# Mutants of a minibinder against a Paracoccaceae HTH hxlR-type domain-containing protein

Target sequence: MLYTYRNRNSDCPYEMALGLVSKRWKPRILAILSEQTLRYGDLKDALEGVSDKVLTGALDDLTRDGLISRTAFAVIPPRVEYALTPQGETLLEALEPLANWAKQENGR

Starting binder sequence: SNMMIPIPGRNPNNVVALSPEFAKLIIAEVRQEAKEAGEDLSLEEVAERAAEKVFNKMARPAGLDKLSPEDQEATKQEFKKAILKLLKAMQ

The two are predicted to dock like this:
């Protein structure tokens, strides 16, 4: 059986879902954006040590996968903001049991 | 509230937000230029010129300058649609 999400497919639902967030910064970006909409510079500041190349690539991937939105405001001066989409919210919720599993390893 | 305008050739989550206030400023600029040139523009002609101005201002911030020429024109048409809707609502 083939599992699909947008233009992605896999015969393994774990590989398909995890592939959406497999790179280092992607789960952190989703988590930060669940709290508020941010500009690029705010995201970079919150993600200490990330390079522009890596952050831009992660944001492009997440936008392409429909997990975040990128809005360019036609104002003076122009402003660009990133926000979590409803689909990104549901994926972040689906990751919660995995995060709780990791927390239990710290003596809960 | 902002008009959320898609960018053809891009992911639908990649949009331009156009405020009615900003659109009205651009419309006023187009109408003033037309008046000075002695031109009598239809609503559609005003919307088209305003869309061109918005496109030029947002080309770099929204990455519109990296679109194919076909997608750039499609994006201008999306701006025109939104501005024309605003113009008709202002009557």
């Amino acid at each position: 059986m083939l599992y699909t999400y947008r233009n992605r497919n896999s015969d393994c639902p774990y590989e398909m879902a995890l592939g959406l967030v497999s790179k280092r910064w992607k789960p952190r970006i989703l988590a930060i954006l669940s709290e508020q909409t941010l500009r690029y510079g705010d995201l970079k500041d919150a993600l200490e040590g990330v390079s522009d190349k890596v952050l831009t690539g992660a944001l492009d991937d997440l936008t392409r996968d429909g997990l975040i939105s990128r809005t360019a405001f036609a104002v003076i001066p122009p402003r660009v903001e990133y926000a979590l989409t409803p689909q990104g919210e549901t994926l972040l919720e689906a990751l919660e049991p995995l995060a709780n599993w990791a927390k239990q390893e710290n003596g809960r | 509230s902002n008009m959320m305008i898609p960018i053809p050739g891009r992911n639908p989550n990649n949009v331009v937000a156009l405020s009615p206030e900003f659109a009205k400023l651009i419309i006023a600029e187009v109408r003033q230029e037309a008046k000075e040139a002695g031109e009598d523009l239809s609503l559609e002609e005003v919307a088209e010129r305003a869309a061109e101005k918005v496109f030029n201002k947002m080309a770099r911030p929204a990455g519109l300058d990296k679109l194919s020429p076909e997608d750039q024109e499609a994006t201008k048409q999306e701006f025109k649609k939104a501005i024309l809707k605003l113009l008709k609502a202002m009557q």

The site on this HTH hxlR-type protein centers on the target strand from Ser69 to Phe73, flanked by a helix bearing Arg64 and a loop from Ala74 to Pro78. The 91-residue binder pairs with the strand through the backbones of Asn13, Val15 and Ala17, while its second helix contributes Met58 and Pro61. All structures and binding outcomes here are computational predictions, not assay measurements. Each mutant is built on and compared with the best design so far, called the parent.

## 1. Val15 to Lys

Binder Val15 makes backbone hydrogen bonds with target Arg70 and Ala72 and rests against Thr71. With lysine, predicted affinity is essentially unchanged, and the parent stays. The Thr71 contact disappears but the hydrogen bonds persist, suggesting that the backbone matters most here.

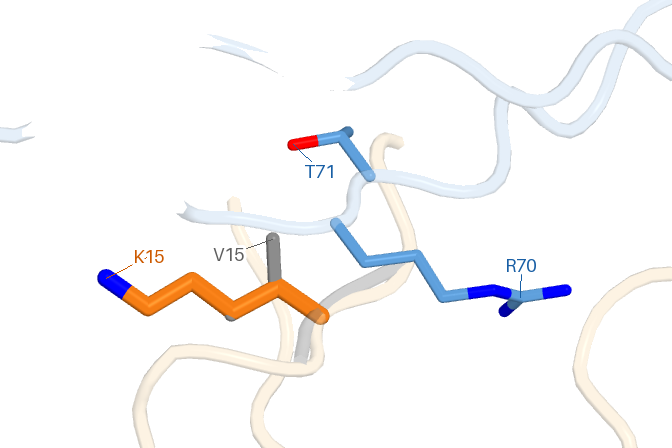
Val15 to Lys beside target Arg70 and Thr71, with the old side chain gray, the new one orange and target residues blue. Dashes in these pictures mark polar contacts in a single prediction; the description keeps to bonds found in a majority of the models.

## 2. Phe22 to Gly

Phe22, in the binder's first helix, lies against target Ala74 and Ile76. Glycine leaves predicted affinity about level and is not adopted. It makes no lasting target contact, so the ring's packing appears dispensable.

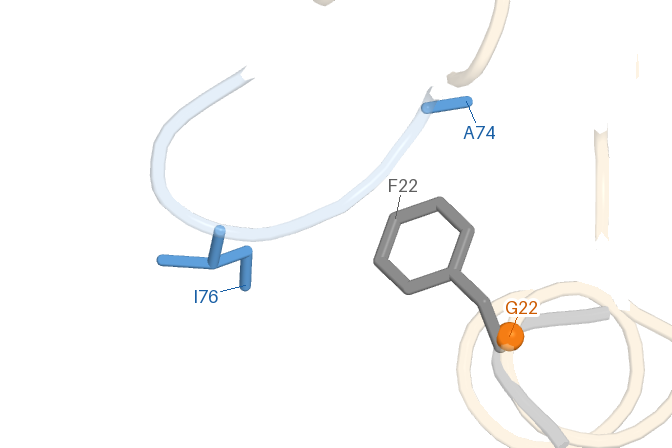
Phe22 to Gly, with target Ala74 and Ile76.

## 3. Leu18 to Tyr and Ala62 to Leu

Leu18 on the binder's strand grazes target Ala74, and Ala62 in its second helix grazes target Arg70 and Ala72. The pair is predicted to destabilize the complex and is dropped. Both new side chains meet target Ala74, and Leu62 also reaches Ala72 and Phe73, which binder Met58 no longer touches. Leucine may displace the methionine, although neither mutation is tested alone.

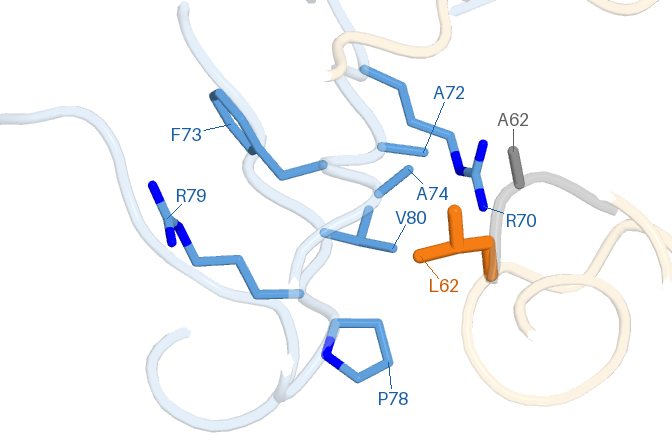
Ala62 to Leu, with target residues including Arg70, Ala72, Phe73 and Ala74.

## 4. Lys57 to Tyr and Gly63 to Arg

Lys57, in the binder's second helix, only brushes target Pro78, and binder loop residue Gly63 has no stable partner. Predicted affinity rises, and this mutant becomes the parent. Tyr57 packs against target Pro78 and hydrogen bonds to the Val75 backbone. Binder Arg63 forms a salt bridge with target Asp60, though it also lies against the like-charged Arg70. Either new anchor, or both, could account for the gain.

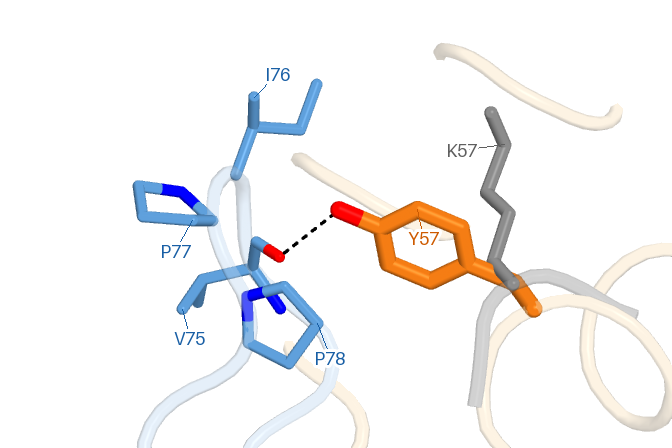
Lys57 to Tyr, with the target loop from Val75 to Pro78.

## 5. Met58 to Pro and Ala62 to Asp

Binder Met58 covers target Ala72, Phe73 and Ala74, while binder Ala62 lightly touches target Arg70 and Ala72. Predicted affinity falls sharply, so the parent is retained. Pro58 makes no steady contact, Asp62 gains no salt bridge, and binder Tyr57 loses its hydrogen bond. Proline plausibly removes packing and distorts the helix, but the aspartate may share responsibility.

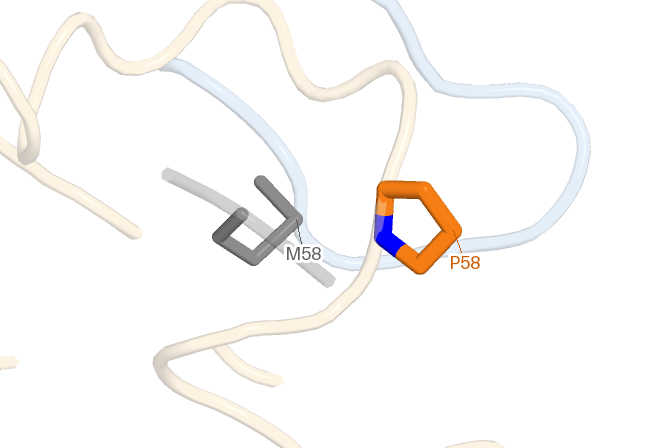
Met58 to Pro, with the old binder laid onto the new pose and no target residue close enough to draw.

## 6. Asn14 to Asp

Asn14, on the binder's strand, has only marginal contact with target Thr63 and Arg70. Aspartate is predicted to stabilize the complex and is carried forward. It lies against target Arg70 and forms a salt bridge with it. Because the old and new side chains are similar in size, the added negative charge is the likely cause.

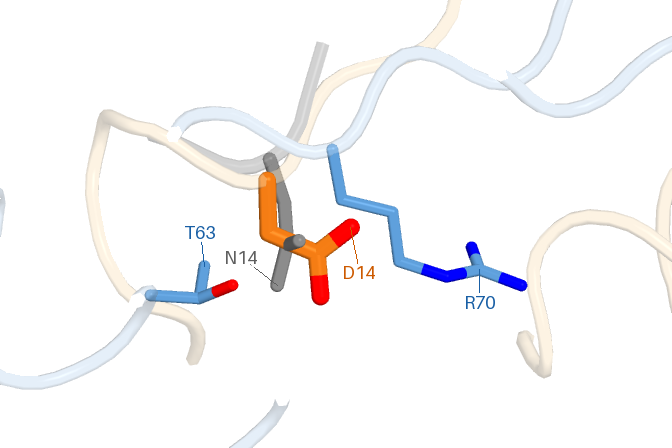
Asn14 to Asp, with target Thr63 and Arg70.

## 7. Asn11 to Tyr

Binder loop residue Asn11 rests on target Arg64. Predicted affinity holds roughly steady, and the parent stands. Tyrosine keeps that contact, and binder Asn13 gains hydrogen bonds to the backbone of target Thr63 and Ile68, apparently without net benefit.

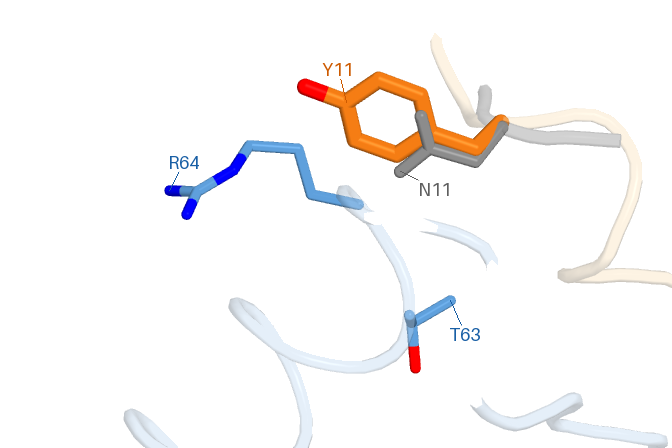
Asn11 to Tyr, with target Thr63 and Arg64.

## 8. Asn11 to Tyr and Asp14 to Leu

In the parent, Asn11 touches target Arg64 and Asp14 pairs with target Arg70. Together the mutations are predicted to destabilize the complex, and neither is kept. Leu14 packs against target Thr63 and Arg70 but cannot form the salt bridge. Since Tyr11 alone is neutral, the loss points to position 14, where hydrophobic contact seems a poor substitute for charge.

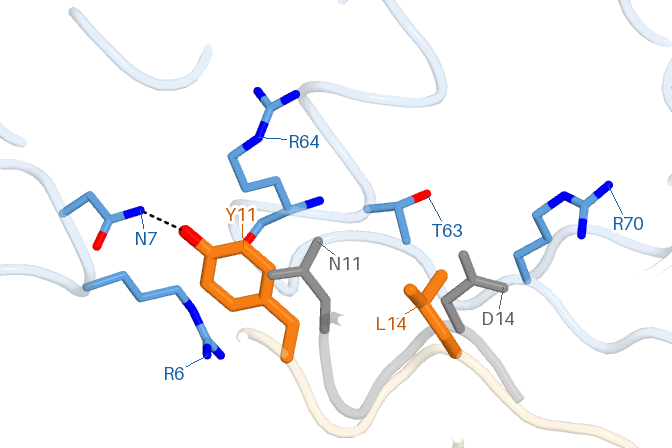
Asn11 to Tyr and Asp14 to Leu, with target residues including Thr63, Arg64 and Arg70.

## 9. Met58 to Phe

Binder Met58 spans target Ala72, Phe73 and Ala74. With phenylalanine, predicted affinity falls steeply, and methionine stays. The ring retains target Ala74 but trades Ala72 and Phe73 for Val75 and Pro78, and binder Tyr57 loses its hydrogen bond. A rigid ring probably cannot fit along the target strand as flexible methionine does.

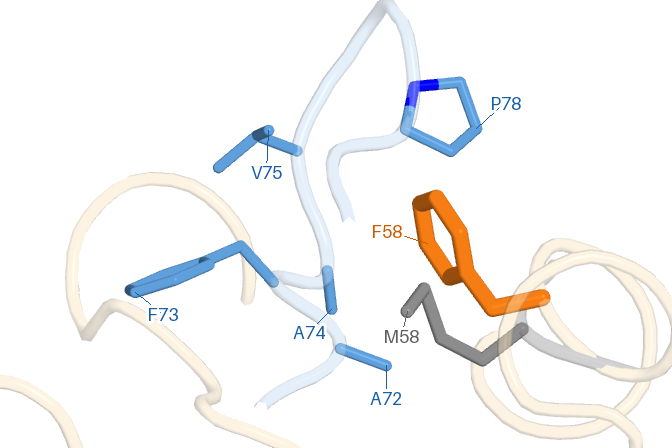
Met58 to Phe, with target Ala72 through Val75 and Pro78.

## 10. Asp14 to Thr and Val16 to Ala

On the binder's strand, Asp14 holds the salt bridge to target Arg70, and Val16 skims target Ala72. Predicted affinity falls, and the mutant is set aside. Both replacements touch the target only lightly. Loss of the salt bridge is a likely cause, as in mutant 8, though the smaller Ala16 may contribute.

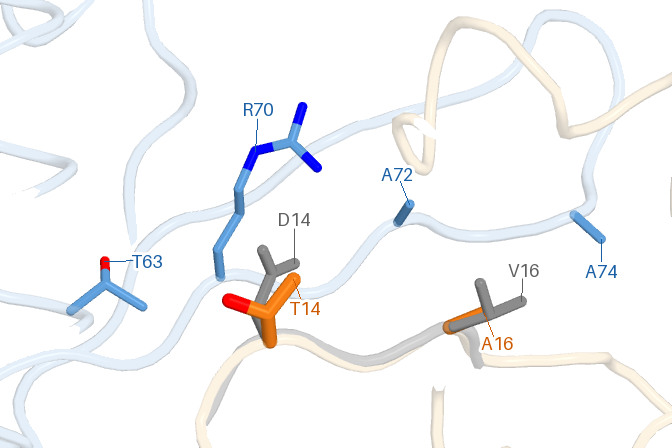
Asp14 to Thr and Val16 to Ala, with target Thr63, Arg70, Ala72 and Ala74.

## 11. Val16 to Tyr and Pro61 to Ser

Binder Val16 just reaches target Ala72, while binder Pro61 contacts target Pro78 and hydrogen bonds through its backbone to target Arg70. This combination is predicted to destabilize the complex greatly and is discarded. The binder cannot be placed reliably on the target, so contacts cannot explain the loss or assign it to either mutation.

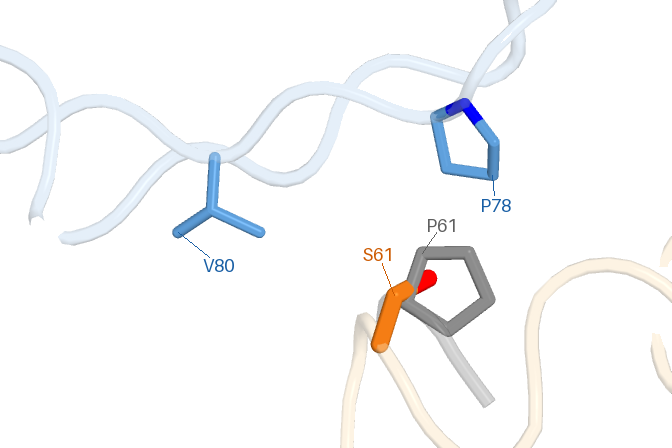
Pro61 to Ser, with target Pro78 and Val80.

## 12. Asn11 to Asp

Binder Asn11 sits against target Arg64. Aspartate makes no appreciable difference to predicted affinity and is not retained. It adds a salt bridge with target Arg6 and contact with Thr63. The cost of removing water from the charges may offset their attraction.

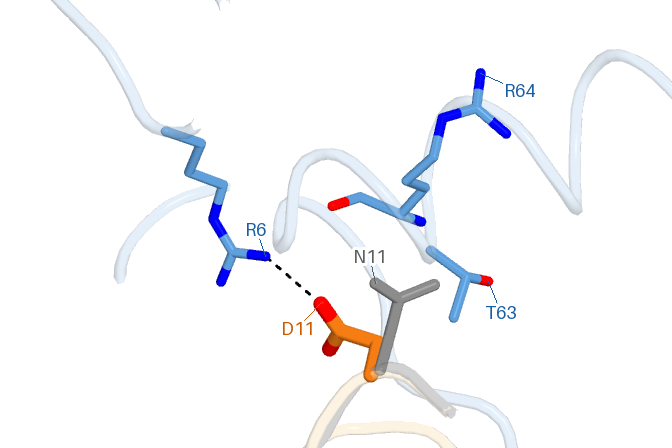
Asn11 to Asp, with target Arg6, Thr63 and Arg64.

## 13. Tyr57 to Glu

Binder Tyr57 leans on target Val75 and Pro78 and hydrogen bonds to the Val75 backbone. Predicted affinity falls with glutamate, so tyrosine remains. Glu57 loses the hydrogen bond and scarcely reaches Pro78. This nonpolar loop seems better suited to a ring than to a charge, supporting a role for Tyr57 in mutant 4.

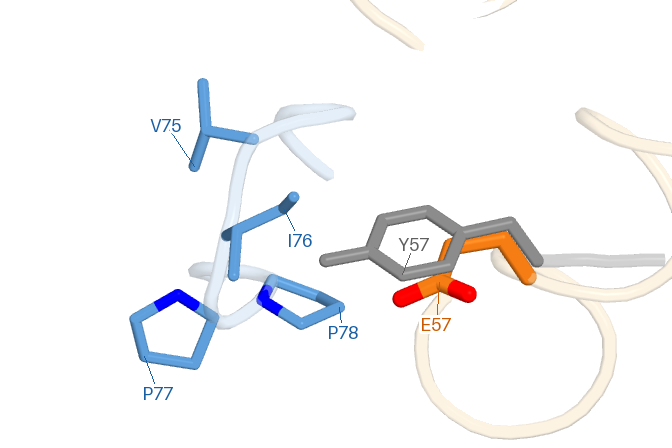
Tyr57 to Glu, with target Val75 through Pro78.

## 14. Asn11 to Pro

The parent's Asn11 contacts target Arg64 from the loop preceding the binder's pairing strand. Proline is predicted to stabilize the complex, making this mutant the parent. The Arg64 contact persists, binder Asn13 hydrogen bonds to the backbone of target Thr63 and Ile68, and binder Asp14 meets target Thr63. The same hydrogen bonds accompany the neutral Tyr11, so they seem insufficient alone. Proline may also stiffen the loop in its bound shape.

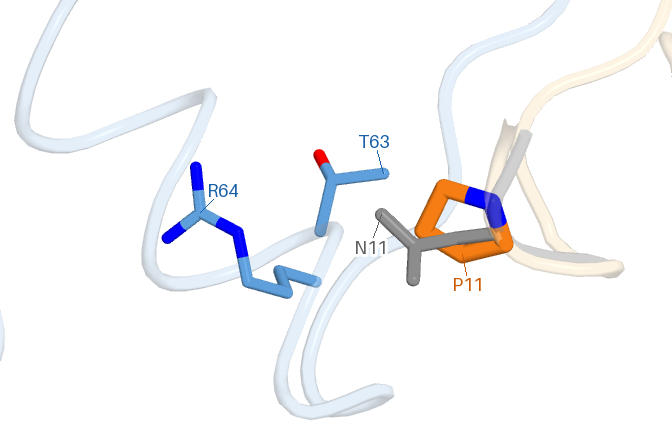
Asn11 to Pro, with target Thr63 and Arg64.

## 15. Val16 to Trp

Binder Val16 makes glancing contact with target Ala72. Predicted affinity falls by a wide margin with tryptophan, and valine is kept. Trp16 presses on target Ala72 and Ala74, but binder Pro11 leaves target Arg64 and binder Pro61 loses its hydrogen bond to target Arg70. The bulky ring probably pries apart the surrounding interface.

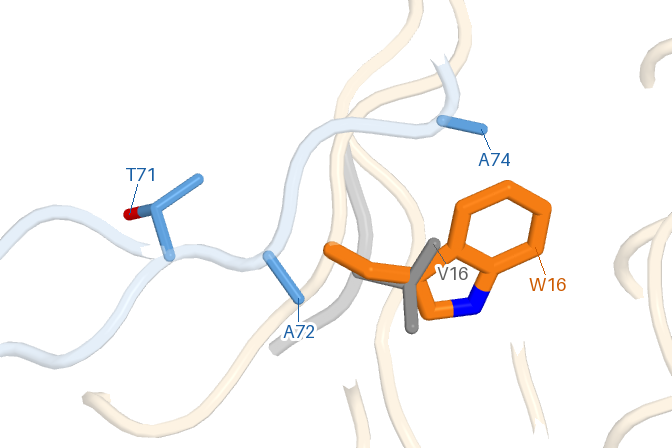
Val16 to Trp, with target Thr71, Ala72 and Ala74.

## 16. Asn13 to Gln and Ala62 to Val

Binder Asn13 hydrogen bonds to the backbone of target Thr63, Ile68 and Arg70 and touches Ser69; binder Ala62 brushes target Arg70 and Ala72. The mutations are predicted to destabilize the complex, leaving the parent in place. Gln13 reaches target Gly66 but loses the Thr63 and Ile68 bonds, while Val62 only grazes target Ala72. Binder Met58 loses target Phe73, and binder Pro61 its hydrogen bond. Either larger side chain could be disturbing the fit.

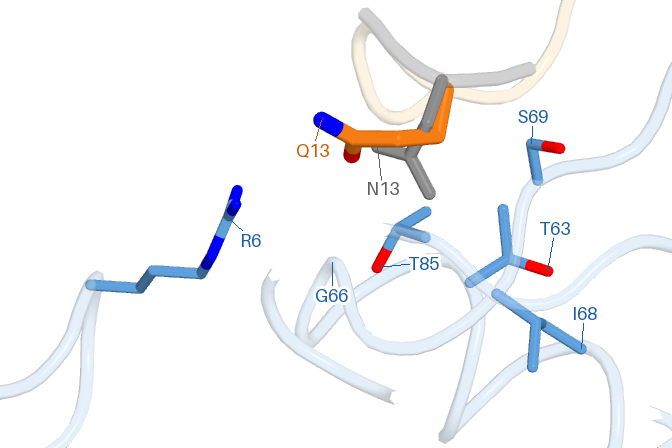
Asn13 to Gln, with target residues including Thr63, Gly66, Ile68 and Ser69.

## The best design and what the predictions favor

The best design is mutant 14, which combines Asn11 to Pro, Asn14 to Asp, Lys57 to Tyr and Gly63 to Arg. Its predicted affinity is far above that of the starting binder, and its interface is modelled with confidence.

Final binder sequence: SNMMIPIPGRPPNDVVALSPEFAKLIIAEVRQEAKEAGEDLSLEEVAERAAEKVFNYMARPARLDKLSPEDQEATKQEFKKAILKLLKAMQ

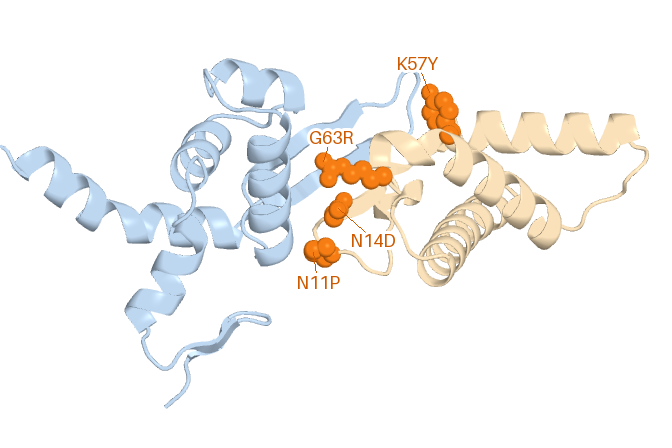
The whole final complex, with the target pale blue, the binder pale orange and side chains that differ from the start as orange spheres.

The predictions favor a binder whose backbone at positions 13, 15 and 17 pairs with target Arg70, Ala72 and Ala74. Around that pairing, they favor a negative charge at binder position 14 for target Arg70, flexible methionine at 58 across target Ala72 to Ala74, tyrosine at 57 against target Val75 and Pro78, and proline in the binder loop at 11. Binder Asn13, Pro61, a small Ala62 and Arg63 facing target Asp60 also belong to the favored arrangement, though their evidence comes only from double mutants. The side chains at binder positions 15 and 22 appear less important.

The predictions disfavor tryptophan at binder position 16, phenylalanine at 58, glutamate at 57 and loss of the charge at 14. Double mutants also caution against tyrosine at 16, proline at 58 and larger residues at 62. Added bulk beside the target strand tends to lower predicted affinity when its new contacts displace existing ones.